# Mutational analysis of a minibinder against a YmaF family protein

The target was a YmaF family protein from Eubacteriales.

Target sequence: MENKLHSHSFAGKTSNTEDHIHQYSGKTDETSDQIGHIHYIEGSTTLEEGHVHYYRIATSPAIYVNGGHYHVYMGNANFAKNHVQILAGDTSFYKKN

Starting binder sequence: QEEIKIIFKKIIENEENKDIFKKVLRIARKMLKVLEDSDEEIKKRFVKWIEDVKEQFKKQYRKNKGSKSDDAKIVYELIKELRKIFQKIVEEQ

Predicted structure:
């Protein structure tokens, strides 16, 4: 089991800044399920008001619940068009077989 | 010390961004529970993570000083207080 790689899905809406929001979704990087591991949420938002934001956010360490785990994250997309937007949420749950 | 509750009340009154701030507070609550249930090594990793989150928000709100929005500053201040609570929990265990 020690070297099996996994990833999580994520999706959400940014904070509302300058009267608009962006959506985001994707999969984290792959890593092994070691005690205390993290993932990165990375990508670009949807195109809104003529721009996108890029983000790369480290998740929390794994949070184990009944046979699996998930992560939480809080961070910013990059500064663009004179504002920054916040991303926060939970990743999908990864269940061990 | 209940400064996190005072910050939370101010955040909830922000109708424009109530949904994102509710998520941030839900995450904060989850982290406090995780810290209570985790061994010392995992607690230290969560403290490291929250410190990194704090620094990320600090950098972003500094770049954003010309903006009309102070959302990143509000989250930075909340994370700063949360990190203090996390550290006390680690030190008391």
């Amino acid at each position: 089991m020690e070297n099996k790689l996994h990833s999580h899905s994520f999706a959400g809406k940014t904070s509302n800044t300058e009267d608009h929001i962006h959506q985001y979704s994707g999969k984290t990087d792959e890593t092994s399920d070691q005690i205390g591991h993290i993932h990165y949420i990375e990508g670009s938002t949807t195109l809104e008001e003529g721009h996108v934001h890029y983000y790369r956010i480290a998740t929390s360490p794994a949070i184990y619940v009944n046979g699996g785990h998930y992560h939480v994250y809080m961070g910013n997309a990059n500064f663009a068009k004179n504002h920054v937007q916040i991303l926060a949420g939970d990743t999908s749950f990864y269940k061990k077989n | 010390q209940e400064e996190i509750k005072i910050i939370f009340k101010k955040i909830i009154e922000n109708e424009e961004n109530k949904d994102i701030f509710k998520k941030v507070l839900r995450i904060a609550r989850k982290m406090l529970k995780v810290l209570e249930d985790s061994d010392e090594e995992i607690k230290k990793r969560f403290v490291k993570w929250i410190e990194d989150v704090k620094e990320q928000f600090k950098k972003q709100y500094r770049k954003n000083k010309g903006s009309k929005s102070d959302d990143a500053k509000i989250v930075y201040e909340l994370i700063k207080e949360l990190r203090k609570i996390f550290q006390k929990i680690v030190e008391e265990q």

All structures and binding effects described here were predicted by computation, and none was measured.

## Step 1: A28L/K68D/D71F/V75I

A28L/K68D/D71F/V75I was predicted to bind more tightly and became the parent sequence. In binder helix 4, Asp68 gained a hydrogen bond to the backbone of target Val84 and contact with target Thr17 and His83. Phe71 packed against target Ser15 and Ile86, which Asp71 had only grazed, and Ile75 also reached Ile86. Leu28, in helix 2, merely brushed target Met74. Better anchoring of helix 4 probably helped, although no mutation was isolated.

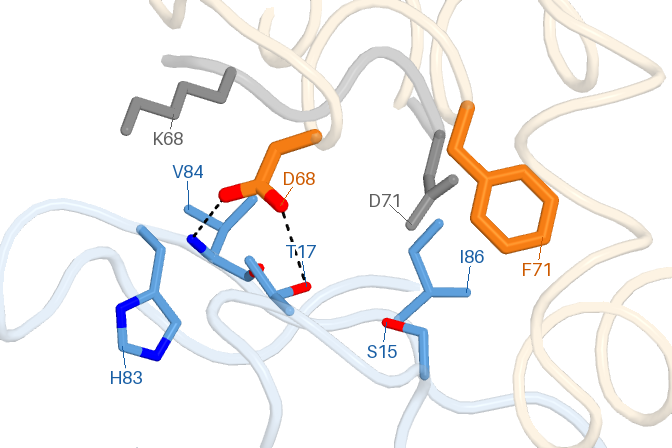
K68D/D71F near target Ser15, Thr17, Val84 and Ile86, with the old binder overlaid on the new pose (old side chains gray, new ones orange, target residues blue). Dashes in these pictures mark polar contacts in a single prediction; the text goes by what most predictions agree on, which may be fewer bonds.

## Step 2: I20R/I27V/F46Q/F57Y

I20R/I27V/F46Q/F57Y lowered predicted affinity and was discarded. In binder helix 3, Tyr57 kept target Met74 but lost the packing of Phe57 on target Gly75, Asn76 and Ile86, while Gln46 traded target Ile63 for backbone hydrogen bonds. In helix 2, Arg20 hydrogen-bonded to target Thr17 and Val84, and Val27 stayed on target Val72. The new polar contacts may not have repaid the lost packing.

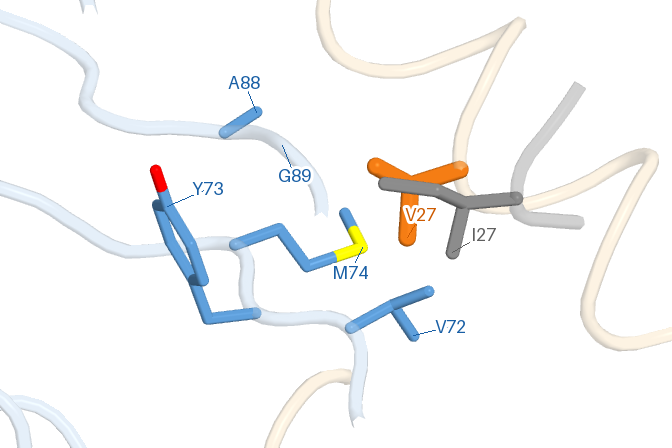
I27V beside target Val72, Met74, Ala88 and Gly89.

## Step 3: N14K/N17Q/I20D/Q60L

With N14K/N17Q/I20D/Q60L, the binder was predicted to bind more weakly, so the parent sequence stood. Binder Asn14 and Asn17, at the start of helix 2, had both engaged target Asn16; their longer replacements made no stable contact. Asp20 bonded to the Asn16 backbone but left target Thr14. Leu60, in helix 3, added target Ile86. Disruption around the target's Asn16 loop was a plausible cause.

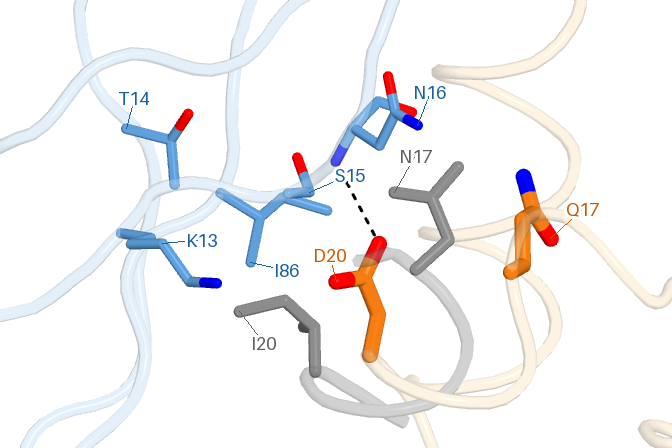
I20D/N17Q near target Thr14, Ser15 and Asn16.

## Step 4: I20L/R26E/I75F/I79E

I20L/R26E/I75F/I79E was predicted to impair binding and was not kept. Binder Glu26 replaced a salt bridge to target Asp90 with a nearby like charge, and Glu79 lost a faint contact with target Met74. Leu20 shifted from target Thr14 toward Ile86 and Ala88, while Phe75 added target Val84. Repulsion from Asp90 may have contributed.

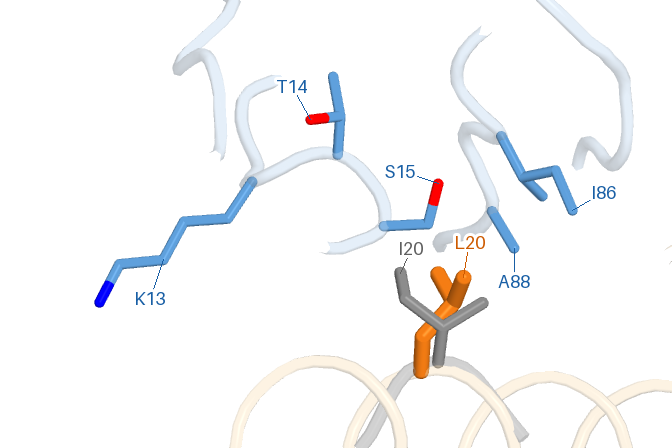
I20L among target Thr14, Ser15, Ile86 and Ala88.

## Step 5: I20D/K23H

The I20D/K23H variant was less likely to bind, by the model, and was dropped. Binder His23 hydrogen-bonded to the backbone of target Ala88, which Lys23 had only skimmed. Asp20 again left target Thr14, and binder Asn14 and Glu16 lost their contacts with target Asn16. Burying a carboxylate costs hydration, so aspartate may have been a poor substitute for isoleucine against this loop.

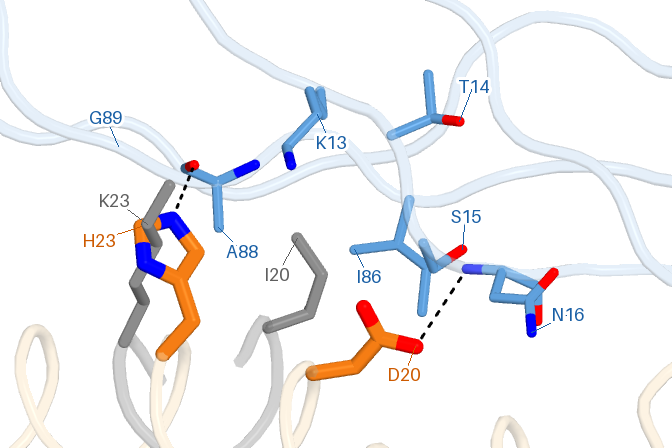
I20D/K23H near target Ser15, Asn16 and Ala88.

## Step 6: I27L/L28V/F46Y/N64T

For I27L/L28V/F46Y/N64T, predicted affinity was lower, and the parent sequence was retained. Binder Leu27 preserved its packing and added target Ala88, while Val28 remained marginal. Tyr46 hydrogen-bonded to the backbone of target Pro61 and Ala62 but lost Ile63, and Thr64, in a binder loop, loosened contact with target Phe79. Binder Val53 also left target Met74, suggesting that helix 3 sat less well.

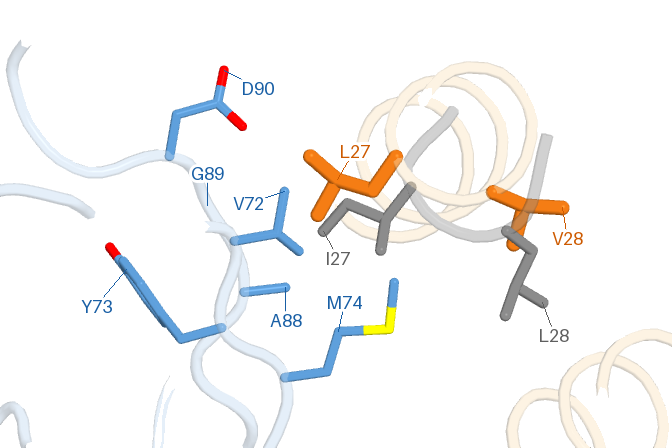
I27L/L28V beside target Val72, Met74 and Ala88.

## Step 7: K30R/S38R

K30R/S38R left predicted affinity about the same and was not adopted. In binder helix 2, Arg30 kept target Ile63, added packing on target Tyr70 and Val72, and formed a hydrogen bond to Tyr70 and a salt bridge to target Asp90. Binder loop position 38 made no lasting contact before or after. The richer contacts brought no evident benefit.

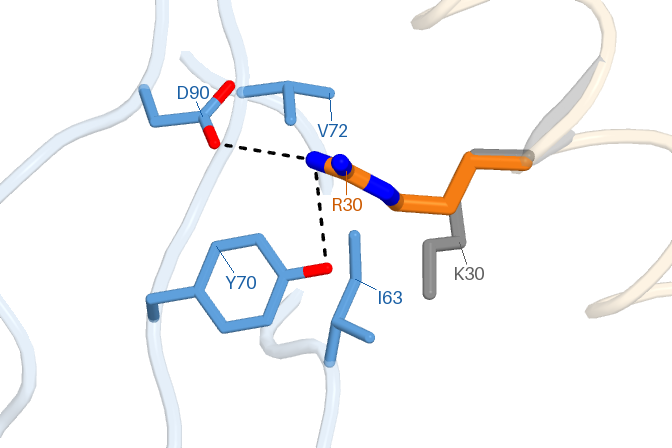
K30R with target Ile63, Tyr70, Val72 and Asp90.

## Step 8: V34A/F46L/F71D/A72K

V34A/F46L/F71D/A72K was predicted to bind about as tightly as the parent sequence, which remained in place. Binder Asp71 exchanged aromatic packing on target Ser15 and Ile86 for hydrogen bonds to target Thr17 and the Val84 backbone, possibly an even trade. Leu46 held target Pro61 but not Ile63. Ala34 and Lys72 gave up only faint contacts.

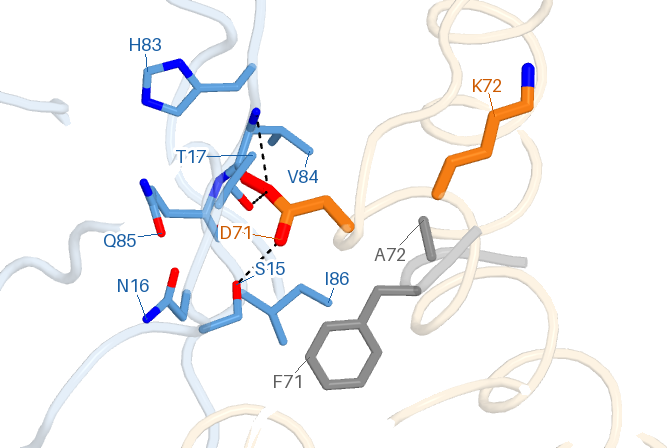
F71D/A72K near target Thr17, Val84 and Ile86, with the old binder overlaid on the new pose.

## Step 9: N17Q/I42K/W49Y/I50L

N17Q/I42K/W49Y/I50L was predicted to bind more weakly and was set aside. In binder helix 3, Tyr49 still lay along target Thr59, Ser60 and Pro61 and bonded to the Met74 backbone, but it lost the hydrogen bonds of Trp49 to the backbone of target Ala58 and Thr59. Lys42 lost target Ile35. Gln17 kept its contacts, and Leu50 stayed clear of the target. The smaller ring may have fitted less well.

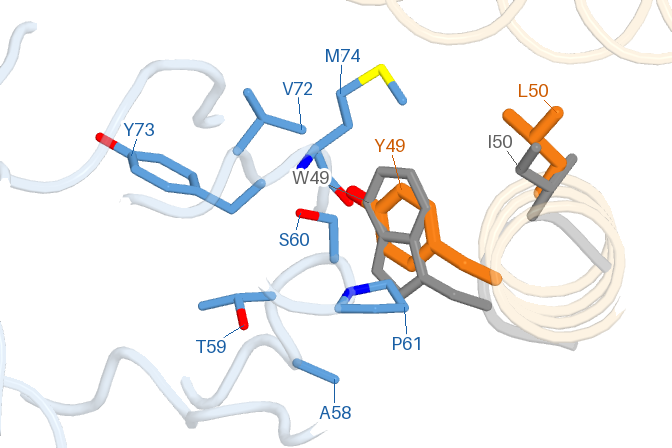
W49Y/I50L beside target Ala58, Thr59, Pro61 and Met74.

## Step 10: V53K/Q60L

V53K/Q60L was predicted to improve binding and became the new parent sequence. In binder helix 3, Lys53 packed on target Met74, as valine had, and added a hydrogen bond to its backbone. Lysine can do both because its amine ends a long aliphatic chain. Leu60 kept target Asn76 and Val84, presumably offering the valine a more hydrophobic partner. Binder Trp49 and Ile79 also gained packing on Met74. The effects of the two mutations could not be separated.

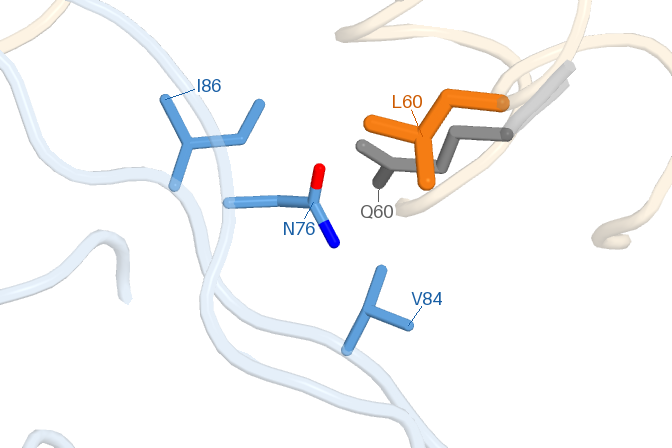
Q60L beside target Asn76, Val84 and Ile86.

## Step 11: N17Y/L28M/F57H/N64F

N17Y/L28M/F57H/N64F made binding far less likely, by the model, and was discarded. Binder Tyr17 lost the hydrogen bond to the backbone of target Asn16, and the more polar His57 only grazed target Met74, where Phe57 had packed on both Met74 and Gly75. Met28 remained peripheral, and Phe64 added target Phe79. Weakening separate sites at once may explain the size of the drop.

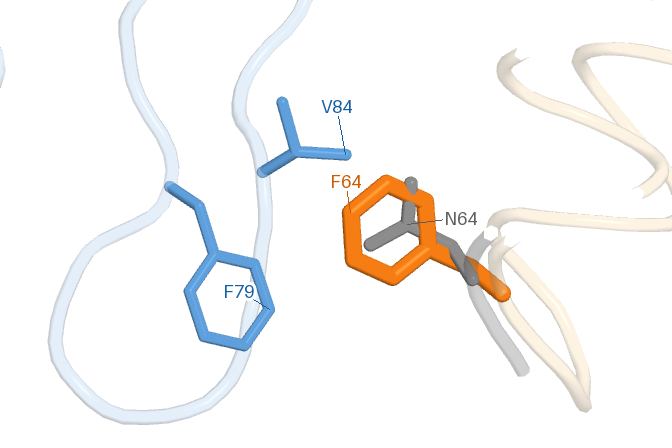
N64F beside target Phe79 and Val84.

## Step 12: I27T/D70K

Predicted affinity for I27T/D70K was far lower, and the parent sequence was kept. Binder Thr27 still packed on target Val72, and position 70, in binder helix 4, had no stable contact in either form. A hydroxyl against a nonpolar surface, or the charge reversal, could have been costly, but the contacts did not explain so large a change.

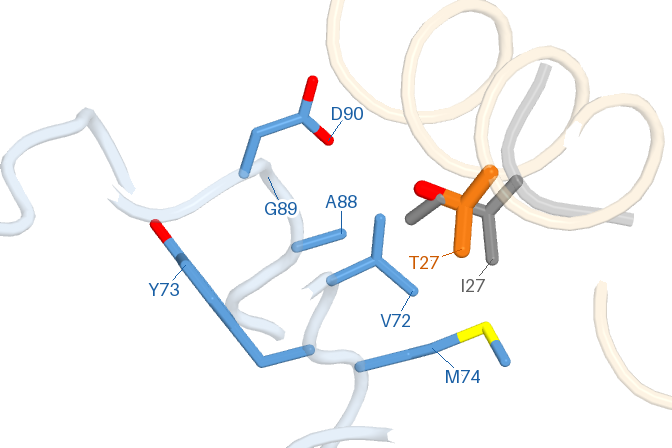
I27T near target Val72, Met74 and Ala88.

## Step 13: I20K/D68N

I20K/D68N was predicted to impair binding and was not carried forward. Binder Asn68 preserved the hydrogen bonds of Asp68 to target Thr17 and Val84. Lys20 left target Thr14 and Ser15 to bond with the backbone of target Lys13 and Ala88. Lost packing at position 20 seemed the likelier cause, although removal of the Asp68 charge could also have mattered.

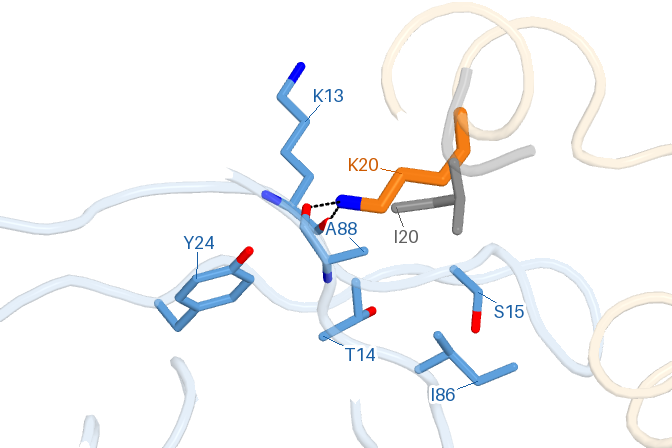
I20K near target Lys13, Thr14, Ser15 and Ala88.

## Step 14: K23R/R26K/W49G/A72S

The K23R/R26K/W49G/A72S variant was predicted to bind more weakly and was dropped. Binder Gly49 lost all of the tryptophan's contacts, along target Ala58 to Pro61 and at Met74, and glycine also tends to destabilize helices. Lys26 lost the salt bridge to target Asp90, and Ser72 lost a faint contact with target Ile86. Arg23 gained a bond to the backbone of target Ala88, apparently too little to compensate.

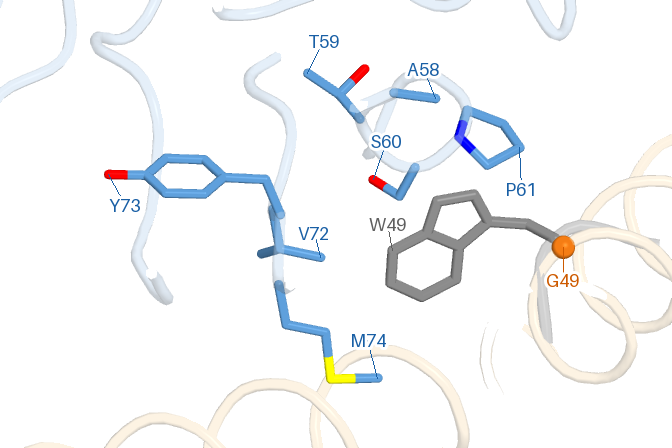
W49G beside target Ala58, Thr59, Ser60, Pro61 and Met74.

## Step 15: E16R/I27A/I42A/R45L

E16R/I27A/I42A/R45L reduced predicted affinity, leaving the parent sequence unchanged. Binder Arg16 formed a salt bridge with target Asp19 but lost the hydrogen bond to target Asn16. Ala27 still touched target Val72, Ala42 no longer reached target Ile35, and Leu45 could not hydrogen-bond to target Gly36. Shortening the isoleucines may have removed useful hydrophobic surface.

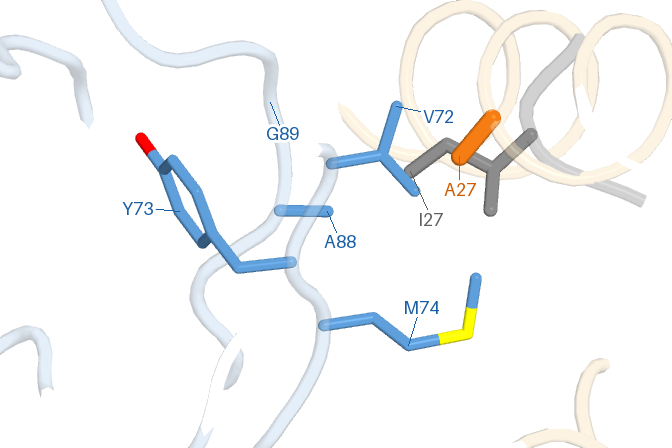
I27A near target Val72 and Met74.

## Step 16: I20L/R26E/F46Y/F57L

I20L/R26E/F46Y/F57L was less likely to bind, by the model, and was not retained. Binder Leu57 lost target Met74 and Gly75, suggesting that it lacked the reach of phenylalanine. Glu26 lost target Asp90, Tyr46 again left target Ile63, and Leu20 again moved from target Thr14 toward Ile86 and Ala88. Any of these changes could have contributed.

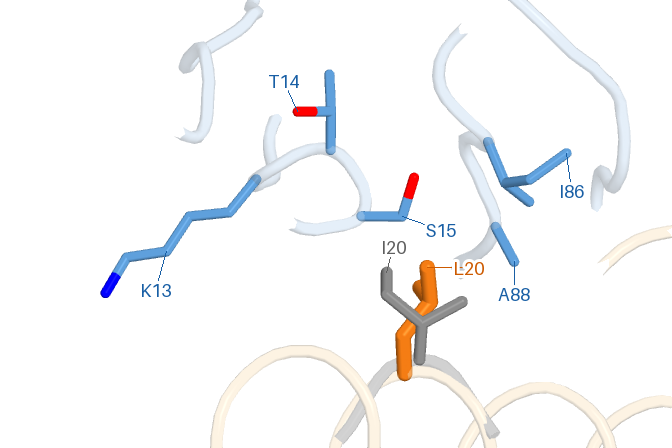
I20L among target Thr14, Ser15, Ile86 and Ala88.

## Step 17: R45A/N64Q

With R45A/N64Q, predicted affinity was essentially unchanged, and the parent sequence stayed. Binder Ala45 gave up the hydrogen bond to the backbone of target Gly36 and touched target Pro61 instead. Gln64 kept target Val84 and added Phe79. The arginine's bond therefore appeared dispensable, unless the new packing offset its loss.

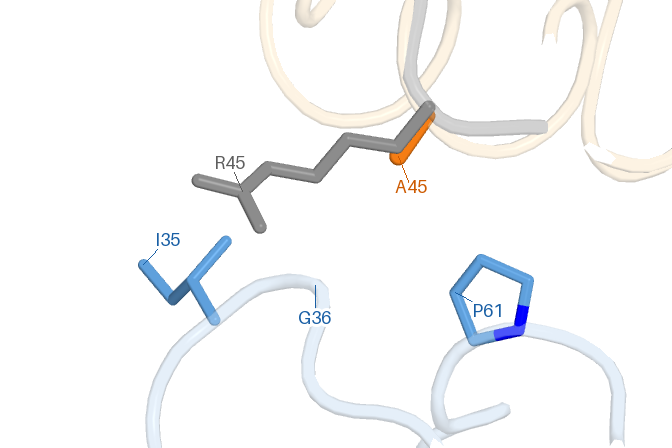
R45A near target Ile35, Gly36 and Pro61.

## Final design and target preferences

The best design came from step 10 and carried A28L/V53K/Q60L/K68D/D71F/V75I. It was predicted to bind more tightly than the starting binder, and its interface was modelled with confidence.

Final binder sequence: QEEIKIIFKKIIENEENKDIFKKVLRILRKMLKVLEDSDEEIKKRFVKWIEDKKEQFKKLYRKNKGSDSDFAKIIYELIKELRKIFQKIVEEQ

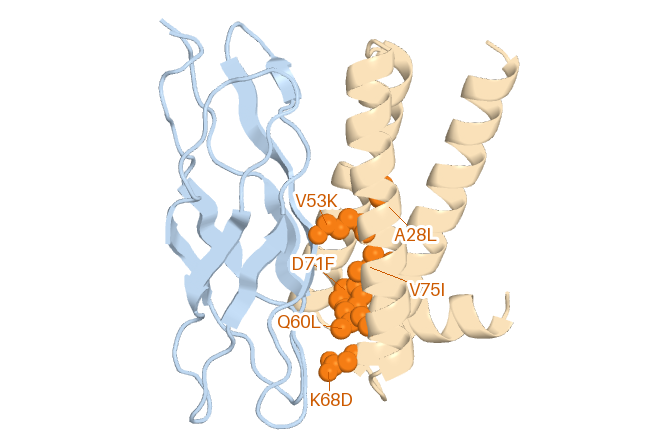
The final complex, with the target pale blue, the binder pale orange and side chains that differ from the start as orange spheres.

Because mutations were always combined, preferences at single positions remained inferences. The predictions favored hydrophobic coverage of target Val72, Met74, Val84 and Ile86, supported by hydrogen bonds to the target backbone. In binder helix 3, they favored the large aromatics Trp49, along target Ala58 to Pro61, and Phe57, on target Met74 and Gly75, together with the Lys53/Leu60 pair. Binder position 46 tolerated phenylalanine or leucine against target Pro61.

In helix 2, the predictions favored isoleucine at binder positions 20 and 27, against target Thr14/Ser15 and Val72 respectively, and the short amide of Asn17 at target Asn16. In helix 4, they favored a hydrogen-bonding Asp68 near target Thr17 and Val84, with Ile75 on target Ile86. Position 71 accepted either aromatic packing or a hydrogen-bonding aspartate.

The predictions argued against shrinking binder Trp49, replacing Ile20, Ile27 or Phe57 even with similar residues, and placing an acid at position 26 near target Asp90. Extra polar contacts did not reliably raise predicted affinity, particularly where they came at the expense of existing packing.